# Mutating a nanobody against a cytochrome c oxidase subunit

The target is a cytochrome c oxidase subunit from Ochrophyta, or possibly one domain of it.

Target sequence: MSANLKTTPIDKRFPTTNQANHCWNRYNEWVMCMKKTEGDEDACKPMRQLAISICPDEWTAKWDEERDEGRFAGVKWSG

Starting nanobody, numbered sequentially rather than by an antibody scheme: EVQLVESGGGLVQAGGSLRLSCVASGIPIEDEIMAWYRQPPGNERDWVATIAEELTSYADSVKGRFTVSRDNAKNTLYLQMNSLEPEDTATYYCWDLLVDIWGQGTLVTVSS

Backbone model:
Amino acid sequence: MSANLKTTPIDKRFPTTNQANHCWNRYNEWVMCMKKTEGDEDACKPMRQLAISICPDEWTAKWDEERDEGRFAGVKWSG
Amino acid sequence: EVQLVESGGGLVQAGGSLRLSCVASGIPIEDEIMAWYRQPPGNERDWVATIAEELTSYADSVKGRFTVSRDNAKNTLYLQMNSLEPEDTATYYCWDLLVDIWGQGTLVTVSS
């Protein structure tokens, strides 16, 4: 099964939509890394850095809160 | 079929250097989240380094001595290991996190 979490190439006609998908995918890849490493923050630091560099701070803060409360729609991990 | 094959291990004296290679087939590694782990004899696998795009992170025990990199044209991940110490003796594995596959490993033995 291929890893299809990478975003689509940026399309200049729709840059905001591509950025939102890119942000969502990077955040979920970070969550997946934390899940697979059983919470190894140092091993997953590059994924967190990629996500926060692309995503609005409000989005990552909201998604972090949703994960703590068991409401996050993406990759499931709480730890 | 996706495969990872490590190579470049061997016997080296303390203070020496080695470069490990991990050749991927069946998937381009360009945008993959990849890591190096090592398993010392009789111990569990320990995290060594992660690379995602151009960002990297290293275990404290190897910072400043090891460098992870990749060559997308050769579909190969590298681990440059400098100033090797006997405690670096281990079987080294590469890992593609999202596909969740490991190579077979390459043994590095550092003698004092």
């Amino acid at each position: 099964m291929s890893a299809n979490l990478k975003t689509t190439p940026i399309d200049k006609r729709f840059p905001t939509t591509n950025q939102a998908n890119h942000c969502w995918n990077r955040y979920n890849e970070w969550v997946m890394c934390m899940k697979k490493t059983e919470g190894d923050e140092d091993a997953c630091k590059p994924m967190r850095q990629l996500a926060i560099s692309i995503c609005p701070d409000e989005w990552t803060a909201k998604w972090d809160e949703e994960r703590d409360e068991g409401r996050f729609a993406g990759v499931k991990w709480s730890g | 079929e996706v495969q990872l094959v490590e190579s470049g291990g061997g016997l080296v004296q303390a203070g020496g250097s080695l470069r490990l290679s991990c050749v991927a087939s069946g998937i381009p590694i360009e945008d993959e989240i990849m890591a190096w782990y090592r398993q010392p004899p009789g111990n569990e696998r320990d995290w060594v380094a992660t690379i995602a795009e151009e960002l990297t992170s290293y275990a404290d025990s190897v910072k400043g001595r090891f460098t992870v990199s990749r060559d997308n044209a050769k579909n190969t991940l590298y681990l440059q290991m400098n100033s090797l110490e006997p405690e670096d003796t281990a079987t080294y594995y590469c890992w593609d996190l999202l596909v969740d596959i490991w190579g077979q490993g390459t043994l590095v033995t550092v003698s004092s």

Every structure and every effect on binding here is a computational prediction, not a measurement.

Trial 1. Problem: Is mutating the binder's serine 57 to lysine a gain or a loss? Solution: A large predicted loss. In the CDR2 loop, Ser57 hydrogen bonds to the backbone of target Asp42 and rests against target Pro46. With lysine, the nanobody cannot be placed reliably, perhaps because a long, charged side chain does not fit so near the target's backbone. The starting design remains the parent sequence.

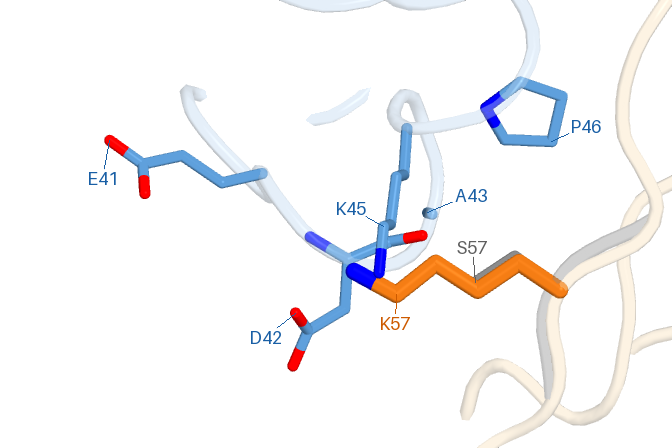
Serine 57 to lysine, overlaid on the parent pose near target Asp42 and Pro46, with the old side chain gray, the new one orange and target residues blue. Each close-up shows one of several predicted models, with close polar atoms joined by dashes; some don't hold up in repeat predictions, and the text doesn't count them.

Trial 2. Problem: Does mutating alanine 52 to valine, glutamate 54 to isoleucine and serine 57 to glycine undermine the binder? Solution: No, predicted binding improves. Ala52 touches only target Met47, while Val52 also reaches target Pro46 and Leu50. Binder position 54 has no steady contact before or after, Gly57 gives up serine's hydrogen bond, and binder Ile33 leaves target Glu29. Fuller hydrophobic packing by valine is plausible, but no mutation can be credited alone. All three enter the parent sequence.

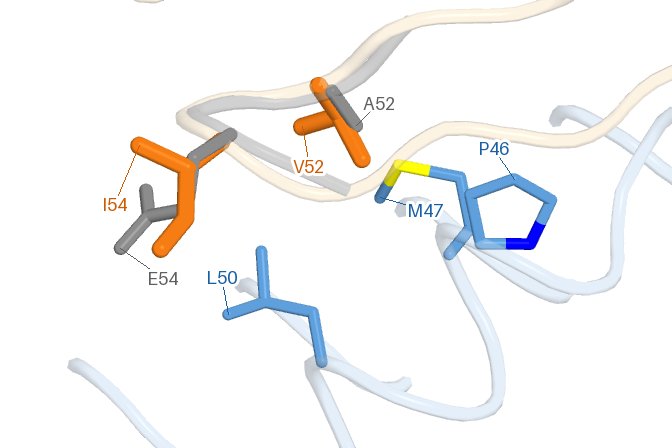
Alanine 52 to valine and glutamate 54 to isoleucine, with target Pro46, Met47 and Leu50.

Trial 3. Problem: Any binding penalty from threonine 50 to alanine in CDR2? Solution: Yes, a heavy predicted one. Thr50 hydrogen bonds to the backbone of target Ala43 and sits against target Pro46, whereas alanine only grazes both. Binder Ile33 regains target Glu29, and binder Leu98 loses target Met32. The missing hydroxyl and thinner packing probably explain the drop.

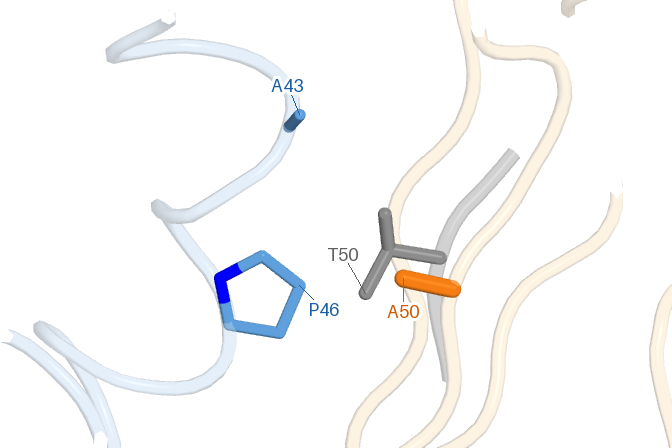
Threonine 50 to alanine, beside target Ala43 and Pro46.

Trial 4. Problem: Does leucine 97 to phenylalanine, in CDR3, make the binder stick better? Solution: No, modelled binding is far worse. Leu97 contacts target Cys33 and Lys36. Phenylalanine keeps both and adds target Glu29, Met32 and a backbone hydrogen bond to Lys36. However, binder Leu98 loses those same Glu29 and Met32 contacts, and binder Val52 loses target Leu50. The ring seems to gain at its neighbours' expense.

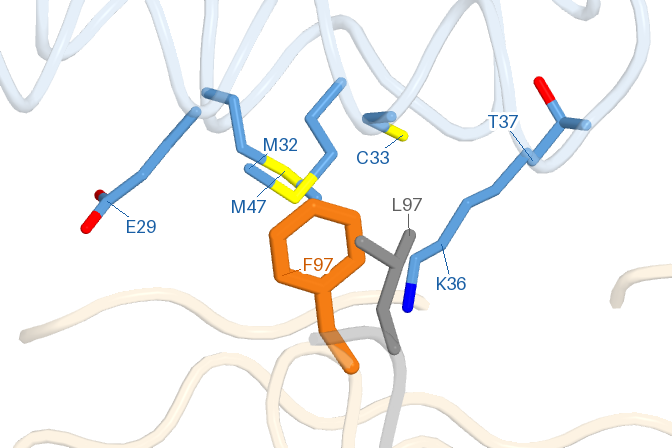
Leucine 97 to phenylalanine, among target Glu29, Met32, Cys33 and Lys36.

Trial 5. Problem: Does the binder gain or lose from threonine 50 to lysine, glutamate 53 to glycine and leucine 97 to lysine? Solution: It is predicted to lose badly. The original residues touch target Ala43 and Pro46, Leu50, and Cys33 and Lys36, respectively, and the variant yields no trustworthy complex. Burying charges at packed sites may be costly, though the three effects cannot be separated.

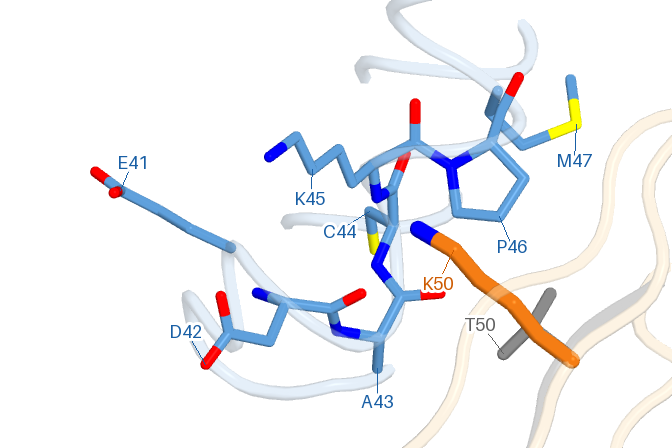
Threonine 50 to lysine, overlaid on the parent pose near target Ala43 and Pro46.

Trial 6. Problem: Does threonine 50 to tyrosine undermine what the parent sequence does well? Solution: Yes, severely, according to the prediction. No dependable binding arrangement emerges. Tyrosine has a hydroxyl too, but at the end of a large ring it probably cannot reproduce threonine's bond to the backbone of target Ala43.

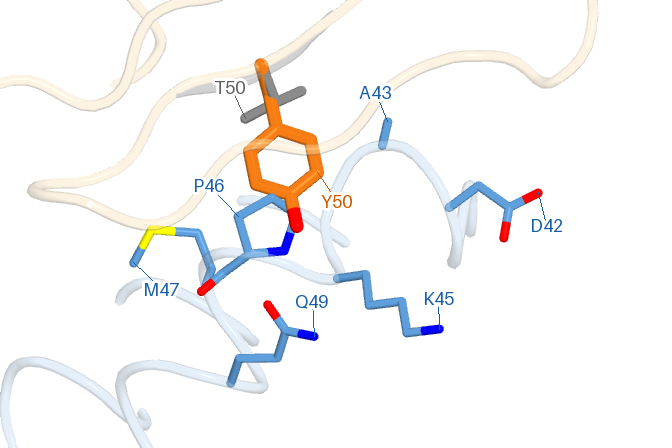
Threonine 50 to tyrosine, superimposed on the parent pose by target Ala43, Pro46 and Met47.

Trial 7. Problem: Any penalty from changing the binder's threonine 50 to tryptophan? Solution: Yes, a large computed penalty. The nanobody's placement becomes uncertain. The space that threonine occupies beside target Ala43 and Pro46 is likely too tight for an indole ring.

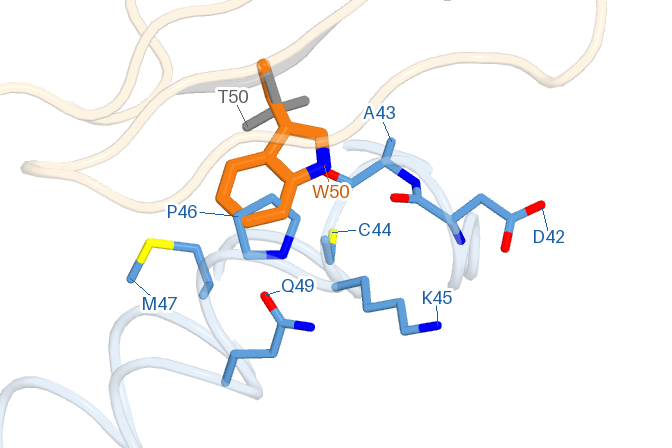
Threonine 50 to tryptophan, laid onto the parent pose by target Ala43 and Pro46.

Trial 8. Problem: Does leucine 98 to arginine, in CDR3, help the binder hold on? Solution: No, predicted binding is worse. Leu98 lies against target Glu29 and Met32. Arginine trades these contacts for a backbone hydrogen bond to target Lys36, while binder Ile33 picks up Glu29. No salt bridge forms with that glutamate, so the new charge apparently fails to repay the lost packing.

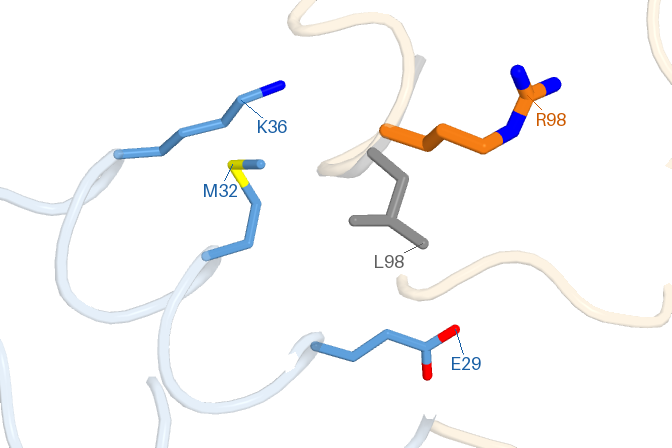
Leucine 98 to arginine, with target Glu29, Met32 and Lys36.

Trial 9. Problem: Is leucine 55 to phenylalanine, in CDR2, a gain or a loss? Solution: A predicted gain. Both side chains contact target Pro46, Gln49 and Leu50, so the partners alone do not explain it. A broad ring may simply cover this stretch of helix more fully. Phe55 joins the parent sequence.

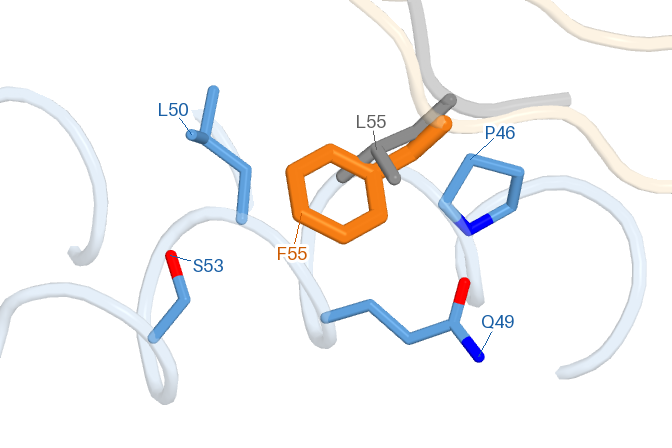
Leucine 55 to phenylalanine, with target Pro46, Gln49, Leu50 and Ser53.

Trial 10. Problem: Do phenylalanine 55 to leucine, tryptophan 95 to phenylalanine and leucine 97 to aspartate undermine the parent sequence? Solution: Yes, modelled binding falls sharply. No reliable complex is found. The set reverses the previous gain, shrinks the CDR3 ring that meets target Lys36 and Thr37, and puts a charge where leucine meets target Cys33 and Lys36. Each could contribute.

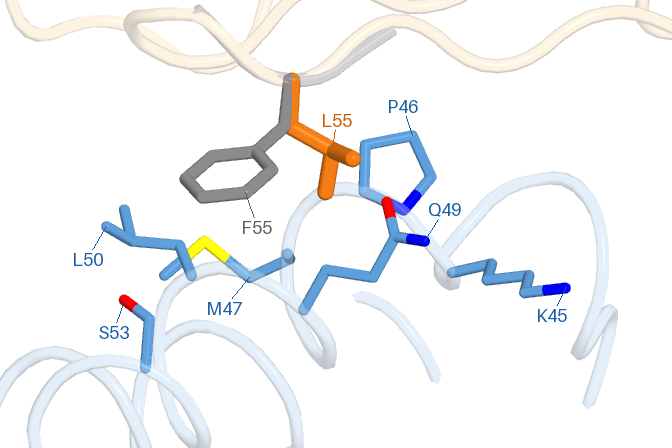
Phenylalanine 55 to leucine, overlaid on the parent pose near target Pro46, Gln49 and Leu50.

Trial 11. Problem: Any penalty from the binder mutations threonine 56 to isoleucine, glycine 57 to valine and aspartate 100 to lysine? Solution: Yes, a steep predicted one. In the parent sequence, Thr56 and Gly57 only brush the target around Pro46, while Asp100 in CDR3 forms a salt bridge with target Lys36. The variant has no settled placement. Repulsion between lysines is a reasonable suspect, but it is not tested alone.

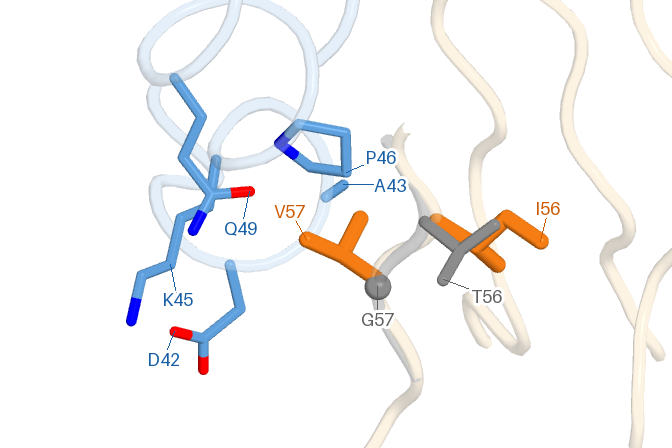
Threonine 56 to isoleucine and glycine 57 to valine, laid onto the parent pose near target Pro46 and Gln49.

Trial 12. Problem: Does valine 52 to tryptophan make the binder stick better? Solution: No, it is expected to bind far worse. Val52 nestles among target Pro46, Met47 and Leu50, and with tryptophan the docking is uncertain. This hydrophobic patch probably lacks room for so large a group.

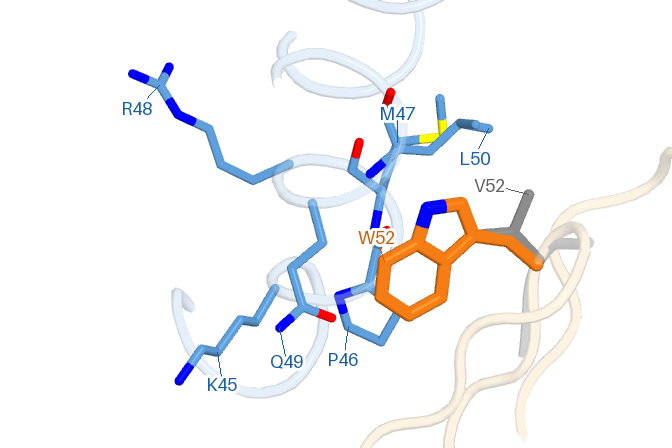
Valine 52 to tryptophan, superimposed on the parent pose by target Pro46, Met47 and Leu50.

Trial 13. Problem: Is threonine 56 to glycine, in CDR2, a gain or a loss? Solution: A large computed loss. Faint contacts with target Pro46 and Gln49 disappear, binder Leu98 loses target Met32, and binder Ile33 gains target Glu29. These shifts hardly explain the size of the drop. Possibly a glycine next to the binder's Gly57 leaves the loop too flexible.

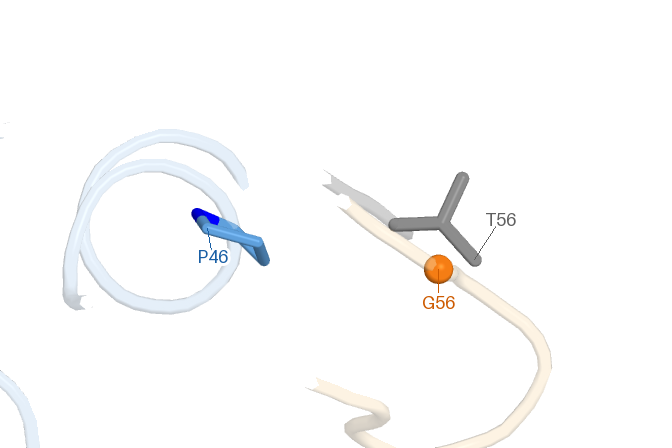
Threonine 56 to glycine, near target Pro46.

Trial 14. Problem: With Phe55 now in the binder, does leucine 97 to phenylalanine undermine it? Solution: Yes, predicted binding is again far worse. The ring keeps target Cys33 and Lys36, and the residue adds target Met32 and a backbone hydrogen bond to Lys36. Meanwhile binder Trp95 loses target Thr37 and binder Leu98 loses Met32, which again suggests crowding.

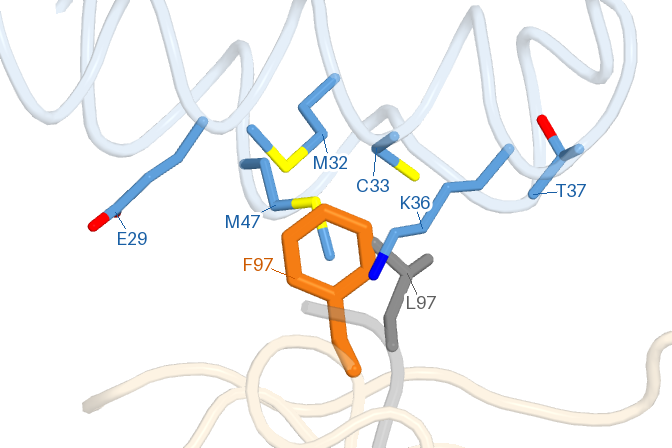
Leucine 97 to phenylalanine, with target Met32, Cys33, Lys36 and Thr37.

Trial 15. Problem: Any penalty from changing the binder's leucine 97 to isoleucine? Solution: None; it is a predicted bonus. Ile97 keeps target Cys33 and Lys36 and reaches target Thr37, while binder Asp100 now packs against Lys36 as well as pairing with its charge. The two side chains are the same size, so branching nearer the backbone probably fits this helix better. Ile97 is carried forward.

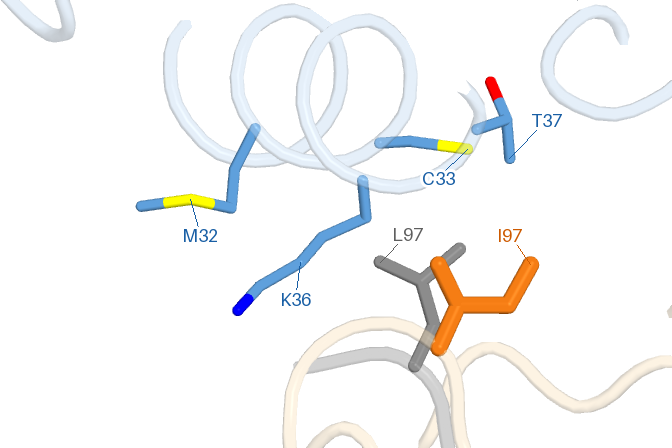
Leucine 97 to isoleucine, with target Cys33, Lys36 and Thr37.

Trial 16. Problem: Does valine 52 to proline tighten the binder's grip? Solution: No, modelled binding is much weaker. No convincing pose replaces the one with valine against target Pro46, Met47 and Leu50. Proline is similar in size, but it constrains the backbone and lacks an amide hydrogen, so it may distort CDR2.

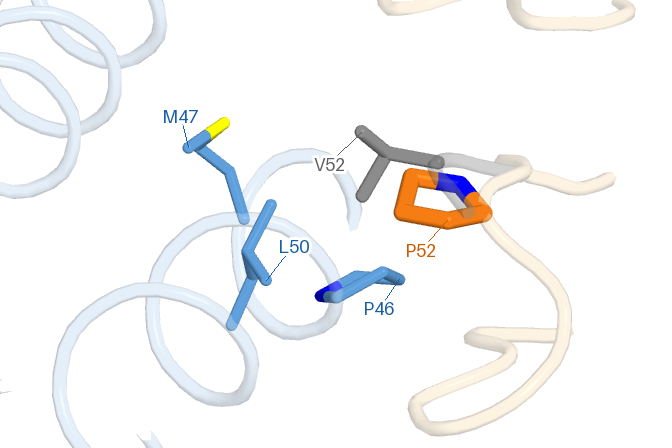
Valine 52 to proline, overlaid on the parent pose by target Pro46, Met47 and Leu50.

Trial 17. Problem: In the current parent sequence, is threonine 50 to tyrosine a gain or a loss? Solution: Once more, a large predicted loss. The complex cannot be modelled with confidence. The binder's Phe55 and Ile97 apparently cannot compensate for replacing threonine's close fit at target Ala43 and Pro46.

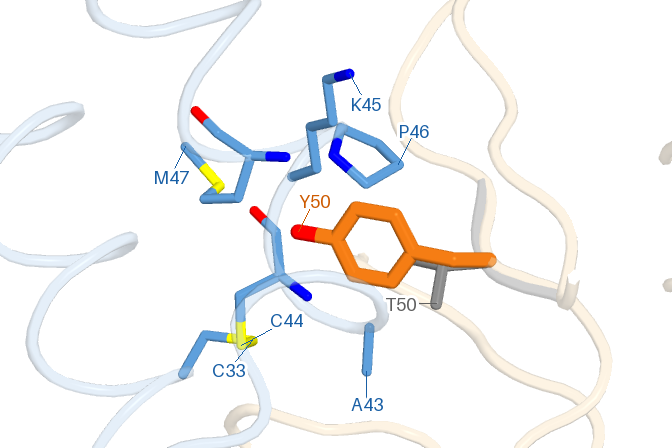
Threonine 50 to tyrosine, laid onto the parent pose near target Ala43, Pro46 and Met47.

Trial 18. Problem: Do threonine 50 to isoleucine, threonine 56 to tryptophan and aspartate 100 to glutamine undermine the binder? Solution: Yes, greatly, in the prediction. The nanobody docks differently. Its Ile50 contacts target Pro46 and Met47 without the hydrogen bond to target Ala43, its Trp56 merely skims target Leu50, and its Gln100 touches target Lys36 without a salt bridge. Losing these polar anchors may let the binder shift, though no single mutation can be blamed. The parent sequence stays.

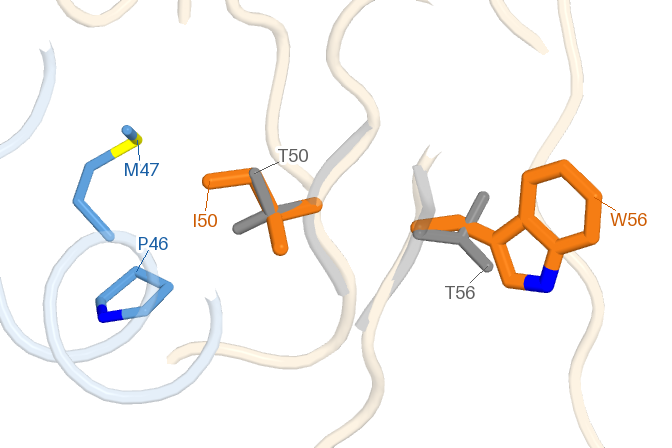
Threonine 50 to isoleucine and threonine 56 to tryptophan near target Pro46 and Met47, with the old binder laid onto the new pose.

The best design comes from trial 15 and is predicted to bind far better than the start, with a confidently modelled interface. It carries alanine 52 to valine, glutamate 54 to isoleucine, leucine 55 to phenylalanine, serine 57 to glycine and leucine 97 to isoleucine.

Final sequence: EVQLVESGGGLVQAGGSLRLSCVASGIPIEDEIMAWYRQPPGNERDWVATIVEIFTGYADSVKGRFTVSRDNAKNTLYLQMNSLEPEDTATYYCWDILVDIWGQGTLVTVSS

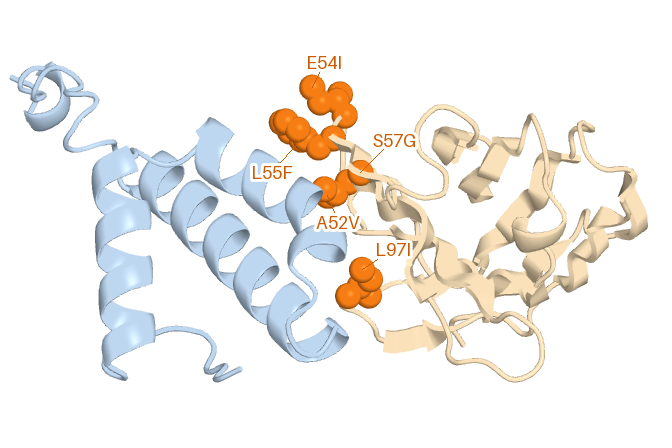
The final complex, with the target pale blue, the binder pale orange and side chains that differ from the start as orange spheres.

For this target, the predictions favor closely sized hydrophobic side chains held between polar anchors. In CDR2, they favor Thr50 for its hydrogen bond to the backbone of target Ala43, a compact residue such as Val52 against target Pro46, Met47 and Leu50, and aromatic Phe55 beside it. The binder's Thr56 is worth keeping despite its faint contacts.

In CDR3, they favor branched Ile97 against target Cys33, Lys36 and Thr37, and nonpolar Leu98 against target Glu29, Met32 and Cys33. The best design also retains its Trp95 and acidic Asp100 at target Lys36, though neither is mutated alone. Its Ile33 and framework Trp47 add packing but are untested.

The predictions disfavor rings or alanine at binder position 50, tryptophan or proline at 52, glycine at 56, lysine at 57, arginine at 98, and phenylalanine at 97, where extra contacts appear to cost neighbouring residues theirs.